Substitutions in a nanobody modelled against a plasmid stabilization protein

The starting design is a 124-residue nanobody that lies across the helices of a plasmid stabilization protein from Sphingomonadaceae, with CDR3 reaching the neighbouring strands. All structures are computed, and every statement about binding is a prediction drawn from a modelled interface, not a measurement.

Target sequence: MRSLRISARAQAQLRKISAYIARESGHRGLADAFRRRLVQKGRRLASFPGTLGTARTDLGPDIRSTPVANYILIFRYTADTVDVLAVLHASCDTIAHFEAG

Starting nanobody: QVQLQESGGGLVQAGGSLRLSCAASEHTFNAFAMGWFRQAPGKEREFVAAITTYDGSTYYADSVKGRFTISRDNAKRTQYLQMSSLKPEDTAVYYCAALRLGPPGQPGGVYLYWGQGTQVTVSS

The two are predicted to dock like this:
Amino acid sequence: MRSLRISARAQAQLRKISAYIARESGHRGLADAFRRRLVQKGRRLASFPGTLGTARTDLGPDIRSTPVANYILIFRYTADTVDVLAVLHASCDTIAHFEAG
Amino acid sequence: QVQLQESGGGLVQAGGSLRLSCAASEHTFNAFAMGWFRQAPGKEREFVAAITTYDGSTYYADSVKGRFTISRDNAKRTQYLQMSSLKPEDTAVYYCAALRLGPPGQPGGVYLYWGQGTQVTVSS
């Protein structure tokens, strides 16, 4: 069973999404709900004995993606971890936004 | 057209109960979350309750916890707010809302759709 890691980039993206929900809804608990859904998805990826998601060789070796709501979670497997590298909106140019940083 | 339509408001005595309904379109019913806000005269609109679509988790303002219950009926594309132990302070226009993440048309956008509102008046 692998552990879940969330990169500094992905954490910043999650905070931005949560801040947006907090501003629009006025409720902190609801703003955190998206983060909990992403963590739940990440834990499923980490607990599965194989690999899940779609291979994204266009983004790099060992890069995979999976949807979470209207966002795309960009991640990779290592021997011991699932590394969440980015959280991007599904309507974005994924290659451009992932490479820009 | 009409994305969210509230019903069930009215006049009720303190301590009474009332059930609000919100008919939704497929677009608004399948949002990230649906919920209720309220606005009393001269006050800002405030959060009351929400339910996340994907797992049914519920969220309540502290002022209504234990008295209000939010729920969904998928077959009717309707959400409900069951209000109990009503107080004069609950008097407000209640708005059904749907919170969608992302599309259409704006990357990273969050859209909060609103109904027209239904009046709830709690008399002493």

Numbering is sequential along each chain and follows no antibody scheme. The binder's CDR1 and CDR2 cover the helical surface from target G29 to R37, while framework F37 and F47 meet target S25 and H27. In CDR3, L101 rests against target I21, F34 and Y71, G102 and P103 meet target H89, and V110 lies on target Y20 and E24.

The first candidate is T52Y+Y54F, in CDR2. T52 grazes target L30 and A33, while Y54 packs on target R37 and hydrogen-bonds to the backbone of target A33. The pair is predicted to be harmful and yields no reliable pose. Losing the hydroxyl at 54 or crowding the helix at 52 could each be responsible.

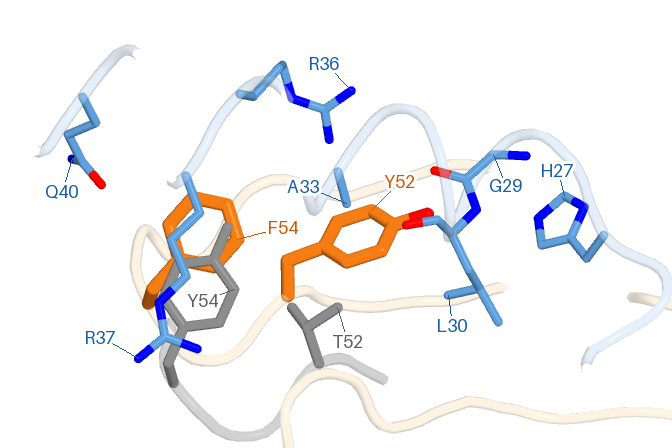
T52Y+Y54F near target L30, A33 and R37, with old side chains gray, new ones orange and target residues blue. Dashes in these pictures mark polar contacts in a single prediction; the description keeps to bonds found in a majority of the models.

F32Y+G109P alters CDR1 F32, which lies against target A33 and F34, and CDR3 G109, which brushes target Y20. The calculation disfavors it. With no dependable pose, the effect of an added hydroxyl cannot be separated from that of a stiffer loop.

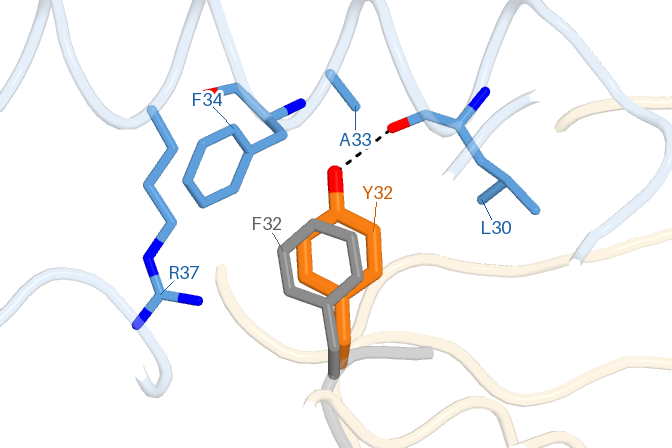
F32Y beside target L30, A33, F34 and R37.

P107T+G108S changes CDR3 residues with only marginal contacts, P107 to target H89 and C92 and G108 to target Y20, Y71 and H89. The result is predicted to be neutral, and the starting design is kept. Both new residues skim target Y20, and binder Y60 gains a backbone hydrogen bond to target H27. These positions probably contribute little directly.

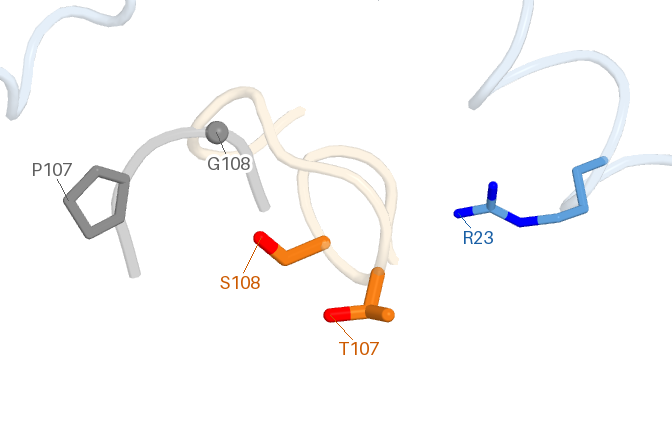
P107T+G108S near target R23, with the old binder laid onto the new pose.

In R100H+V110I, also in CDR3, R100 is only faintly in contact with target N70, and V110 sits on target Y20 and E24. This candidate is predicted to be highly advantageous and becomes the best design so far. H100 makes no lasting contact, but I110 packs on target I17, Y20 and I21. Binder P104 now lies against target K16 and Y20, and the G105 backbone hydrogen-bonds to target Y20. Isoleucine's extra carbon plausibly seats the loop on this hydrophobic helix face, although removing the arginine may also matter.

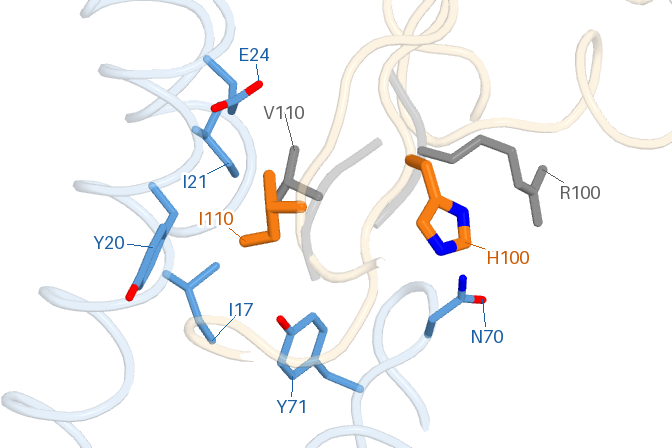
R100H+V110I with target I17, Y20, I21, E24, N70 and Y71.

F32Y+L101T replaces the binder residues flanking target F34. F32 also touches target A33, while L101 packs on target I21 and Y71 and hydrogen-bonds through its backbone to target H89. The prediction is strongly deleterious, and no credible pose emerges. Threonine is probably too short and polar for leucine's hydrophobic site, though it is not tested alone.

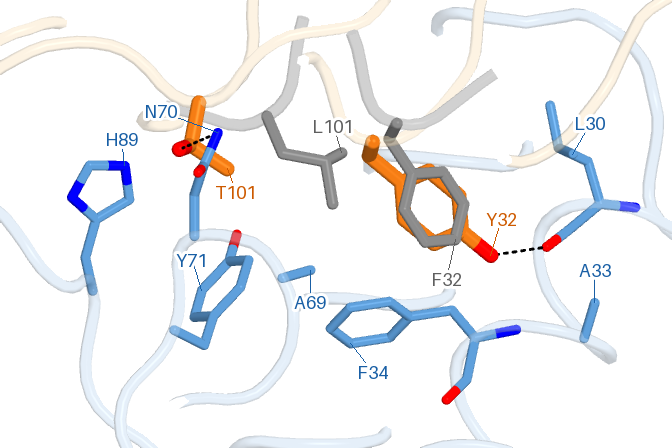
F32Y+L101T among target L30, A33, F34, Y71 and H89.

Y59K+G105S follows. CDR2 Y59 spreads over target H27, G29 and L30 and hydrogen-bonds to target R36, and the G105 backbone bonds to target Y20. The calculation strongly disfavors the pair and cannot place the binder reliably. Lysine lacks the flat ring and would bring positive charge near target R36, while serine may restrict the CDR3 backbone.

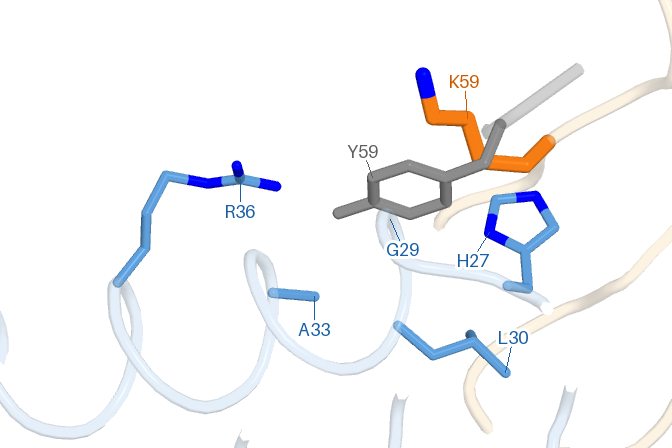
Y59K beside target H27, G29, L30 and R36.

I110L+Y111N alters I110, seated on target I17, Y20 and I21, and Y111, which lightly touches target E24. It is predicted to be damaging. L110 holds no steady contact, N111 only grazes target Y20, and binder P104 and G105 lose their hold on that tyrosine. Since leucine matches isoleucine in size, branching may matter here, unless the change at 111 is what displaces the loop.

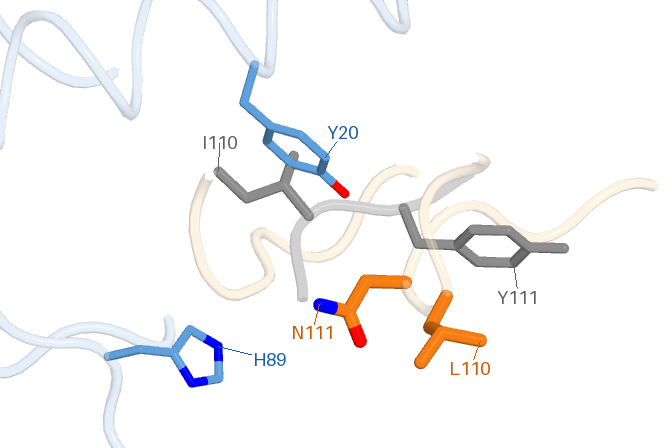
I110L+Y111N near target Y20 and H89, with the old binder laid onto the new pose.

F32Y+L101S again changes F32, on target A33 and F34, and L101, on target I21, F34 and Y71. A very harmful effect is predicted, with no trustworthy pose. Serine would fill even less of the hydrophobic site than threonine, but the shared F32Y leaves the cause open.

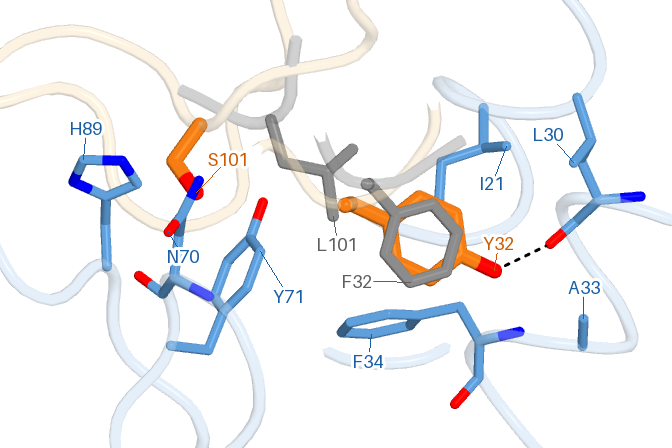
F32Y+L101S among target I21, A33, F34, Y71 and H89.

L101T+Y111F replaces the same leucine and removes the hydroxyl from Y111, at the edge of target E24. This candidate is predicted to be severely damaging, and its placement is uncertain. L101T now gives the same result with different partners, which points toward the loss of leucine.

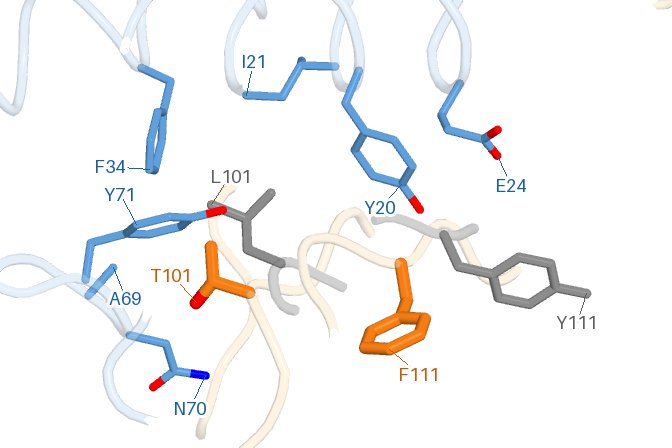
L101T+Y111F with target I21, E24, F34 and Y71.

Y59S+P104V changes the ring covering target H27, G29 and L30 and the CDR3 proline lying against target K16, Y20 and Y71. It is heavily disfavored by the calculation, which finds no convincing pose. Serine probably cannot cover that surface or reach target R36, and valine would relax the backbone constraint of proline.

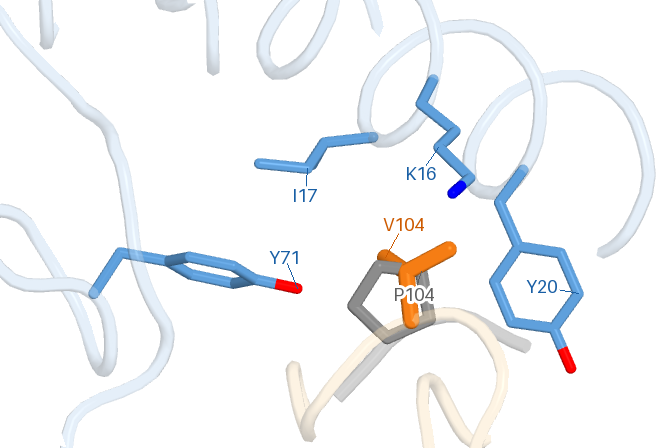
P104V beside target K16, I17, Y20 and Y71.

P104W+Y111N puts a large ring in place of that proline and shortens Y111, which skims target E24. The pair is predicted to be deleterious. W104 keeps target K16 and makes a backbone hydrogen bond to target Y71, but no longer packs on either target tyrosine. N111 brushes target Y20, and binder G105 loses its bond there. Compact proline seems the better fit, although Y111N also accompanied the earlier loss of the G105 bond.

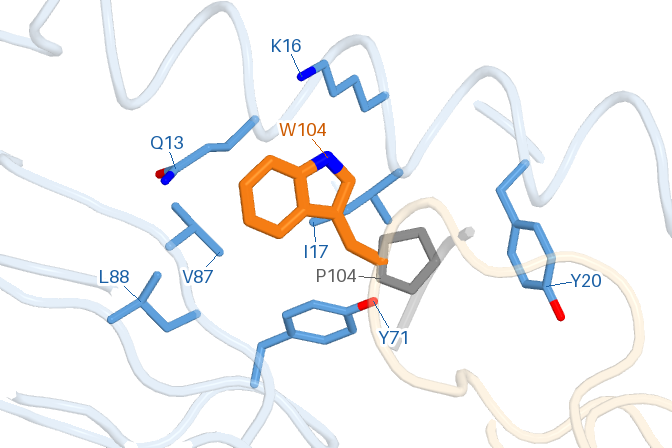
P104W with target K16, I17, Y20 and Y71.

Y54A+Y59T removes the CDR2 rings that engage target A33 and R37 (Y54) and target H27, G29, L30 and R36 (Y59). The change is predicted to be very harmful, and no pose can be trusted. The smaller side chains presumably leave much of this helix uncovered.

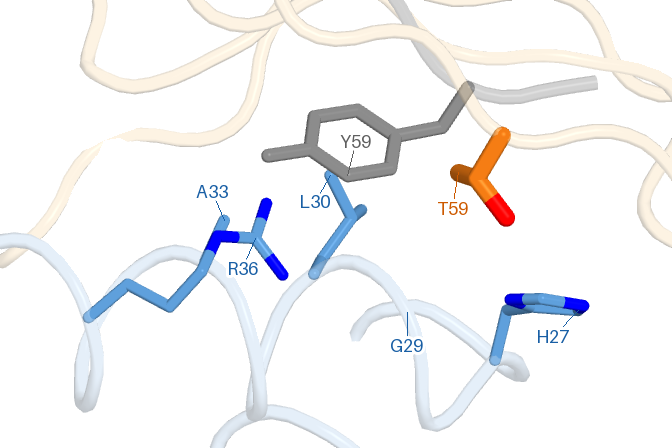
Y59T near target H27, G29, L30 and R36.

T52K+L101P alters T52, at the margin of target L30 and A33, and L101, with its hydrophobic contacts and backbone bond to target H89. The calculation strongly disfavors it and gives no reliable pose. Proline lacks both leucine's reach and a backbone NH, and lysine adds charge near an arginine-bearing target helix, so either could contribute.

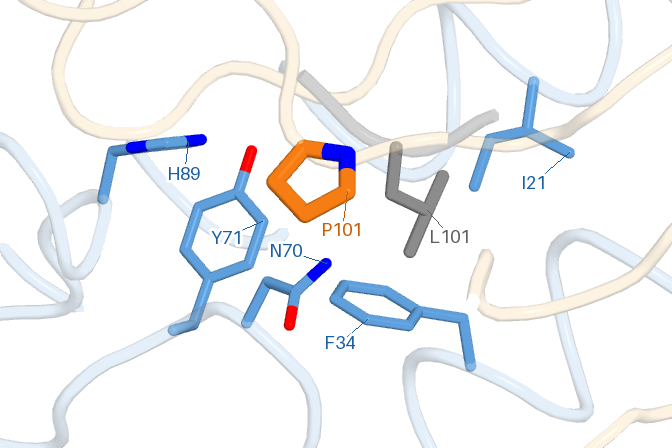
L101P beside target I21, F34, N70, Y71 and H89.

G105D+G109P replaces CDR3 glycines, of which G105 bonds to target Y20 and G109 has no persistent contact. The pair is predicted to be beneficial and is carried forward. D105 just reaches target K16, and P109 stays off the target. Elsewhere, binder F47 gains target G26 and binder Y54 packs on and hydrogen-bonds to target Q40, while binder F37 leaves target S25 and I110 leaves target I17. A stiffer loop or an acid near target K16 might help, but the contacts do not clearly explain the gain.

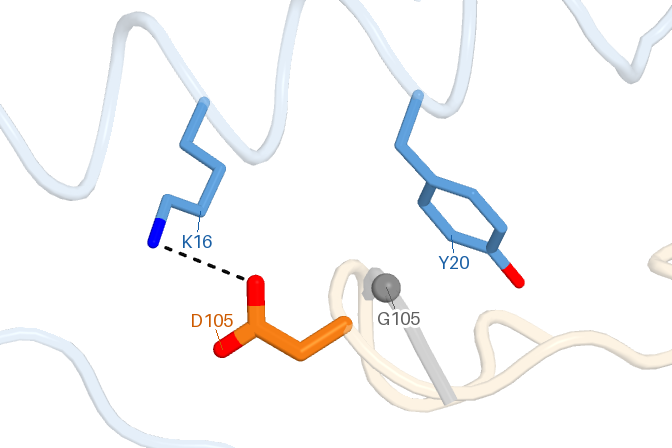
G105D beside target K16 and Y20.

Y54N+Y111Q changes Y54, now on target R37 and Q40, and Y111, which now packs on target S25 and hydrogen-bonds to its backbone. A strongly deleterious effect is predicted. N54 retains only target R37, and Q111 has no stable contact. Binder P109 gains target Y20, but F47 loses target G26. The amides apparently cannot match tyrosine's reach and packing surface.

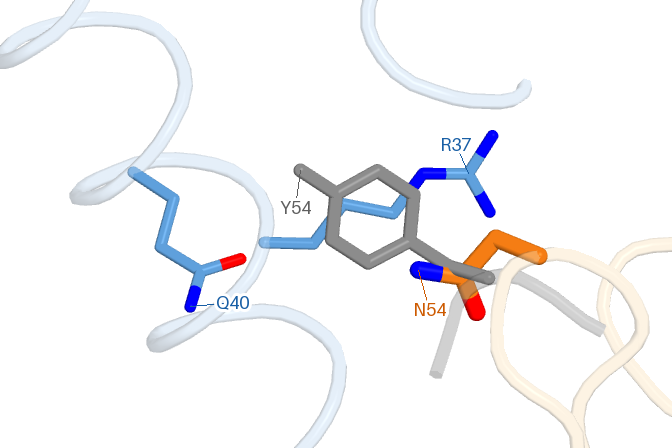
Y54N with target R37 and Q40.

I110F+Y111N alters the same Y111 and its neighbour I110, which now spans target Y20, I21, E24 and S25. This is predicted to be highly damaging. F110 finds no steady contact, and N111 merely skims target Y20. Some starting contacts return, including binder Y54 with the backbone of target A33, while those to target G26 and Q40 vanish. An oversized ring at 110, the missing tyrosine at 111, or both may shift the binder.

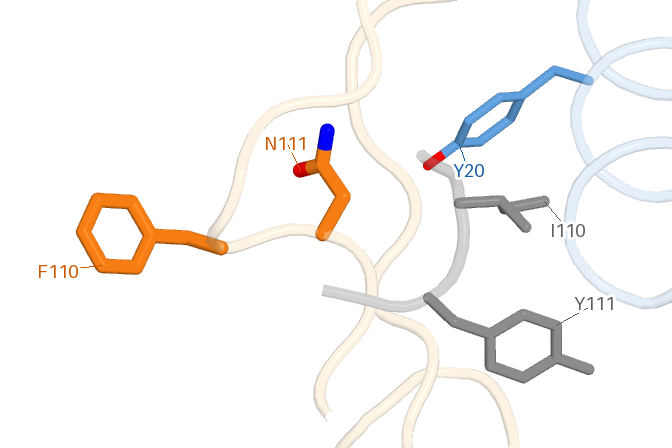
I110F+Y111N near target Y20, with the old binder laid onto the new pose.

Y59W+I110V enlarges the ring on target H27, G29 and L30 and trims the side chain on target Y20, I21, E24 and S25. The calculation strongly disfavors it, and the pose is unresolved. Valine supported a pose in the starting design, so suspicion falls partly on tryptophan, which lacks the hydroxyl that probably bonds to target R36.

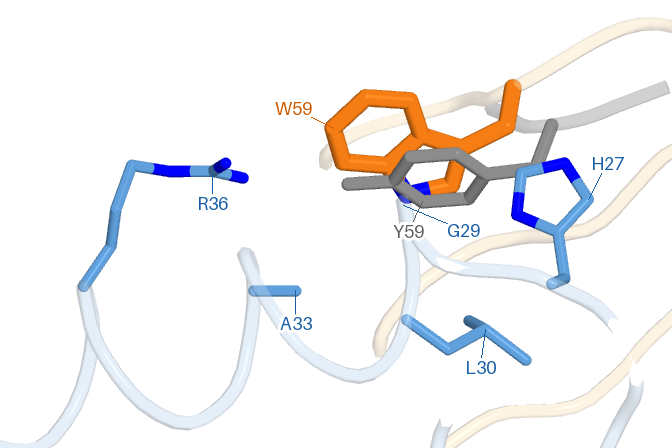
Y59W beside target H27, G29, L30 and R36.

L101F+G102F changes L101, packed on target I21, F34 and Y71, and G102, whose backbone now bonds to target Y20 and Y71. The candidate is predicted to be harmful. F101 keeps the hydrophobic contacts and adds target A69, but loses a backbone bond to target N70, and F102 loses the bond to target Y20. The site seems to accept another hydrophobic residue, while the combined bulk may disturb the backbone's approach.

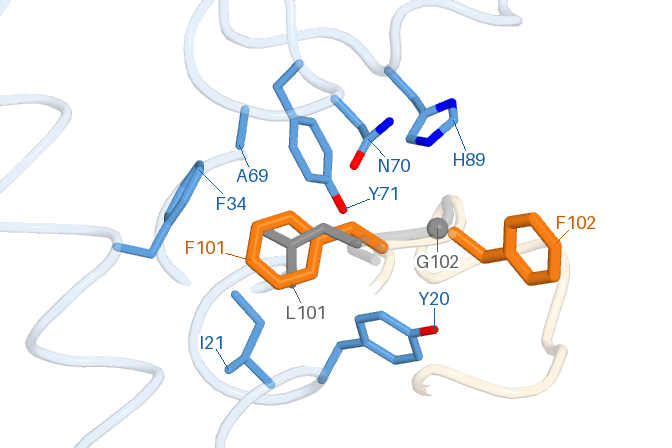
L101F+G102F among target Y20, I21, F34, A69, N70 and Y71.

A31P+F32Y changes CDR1, where A31 makes no regular contact and F32 lies on target A33 and F34. It is predicted to be advantageous and replaces the best design so far. P31 stays off the target, while Y32 packs on target F34 and hydrogen-bonds to the backbone of target L30 and F34. Binder I110 loses target I21. Proline may help orient the tyrosine, but neither substitution is isolated. F32Y and G109P, disfavored together in the starting design, now coexist, so their effects appear to depend on context.

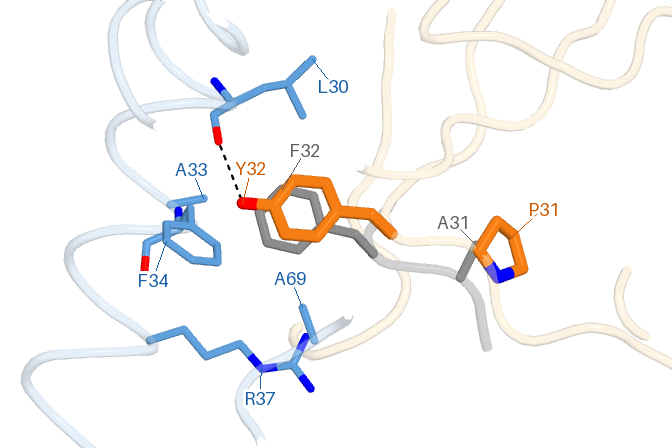
A31P+F32Y near target L30, A33, F34 and R37.

The best design overall carries A31P+F32Y+R100H+G105D+G109P+V110I. It has a confidently modelled interface and is predicted to bind far better than the starting design.

Final nanobody: QVQLQESGGGLVQAGGSLRLSCAASEHTFNPYAMGWFRQAPGKEREFVAAITTYDGSTYYADSVKGRFTISRDNAKRTQYLQMSSLKPEDTAVYYCAALHLGPPDQPGPIYLYWGQGTQVTVSS

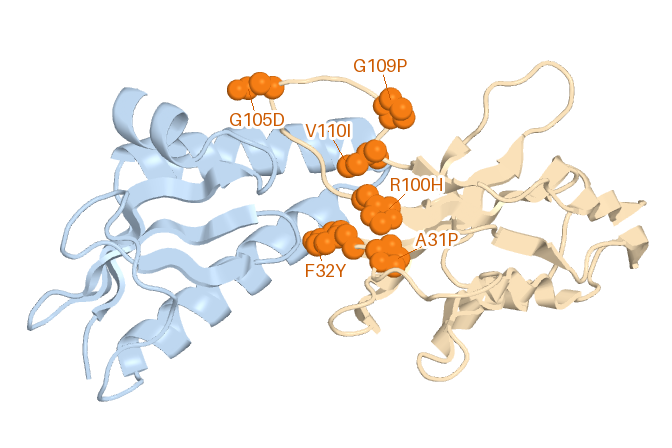
The final complex, with the target pale blue, the binder pale orange and side chains that differ from the start as orange spheres.

Because substitutions were made in pairs, preferences at single positions remain inferences. The predictions favor a hydrophobic residue at binder 101, preferably leucine, against target I21, F34 and Y71. Around target Y20 they favor a close-fitting CDR3, with G102 for backbone hydrogen bonds, compact P104 and branched I110. They also favor tyrosines that combine packing with hydrogen bonding: Y59 over target H27, G29, L30 and R36, Y111 at target S25, and, alongside P31, Y32 at target L30 and F34. Y54 is best retained against target R37.

The predictions argue against small polar residues or proline at 101, bulky rings at 102, 104 and 110, and replacement of the tyrosines at 54, 59 and 111. They leave more freedom at the binder's periphery, where changes at 107 and 108 are tolerated and H100, D105, P31 and P109 appear in favored candidates despite making little or no contact with the target.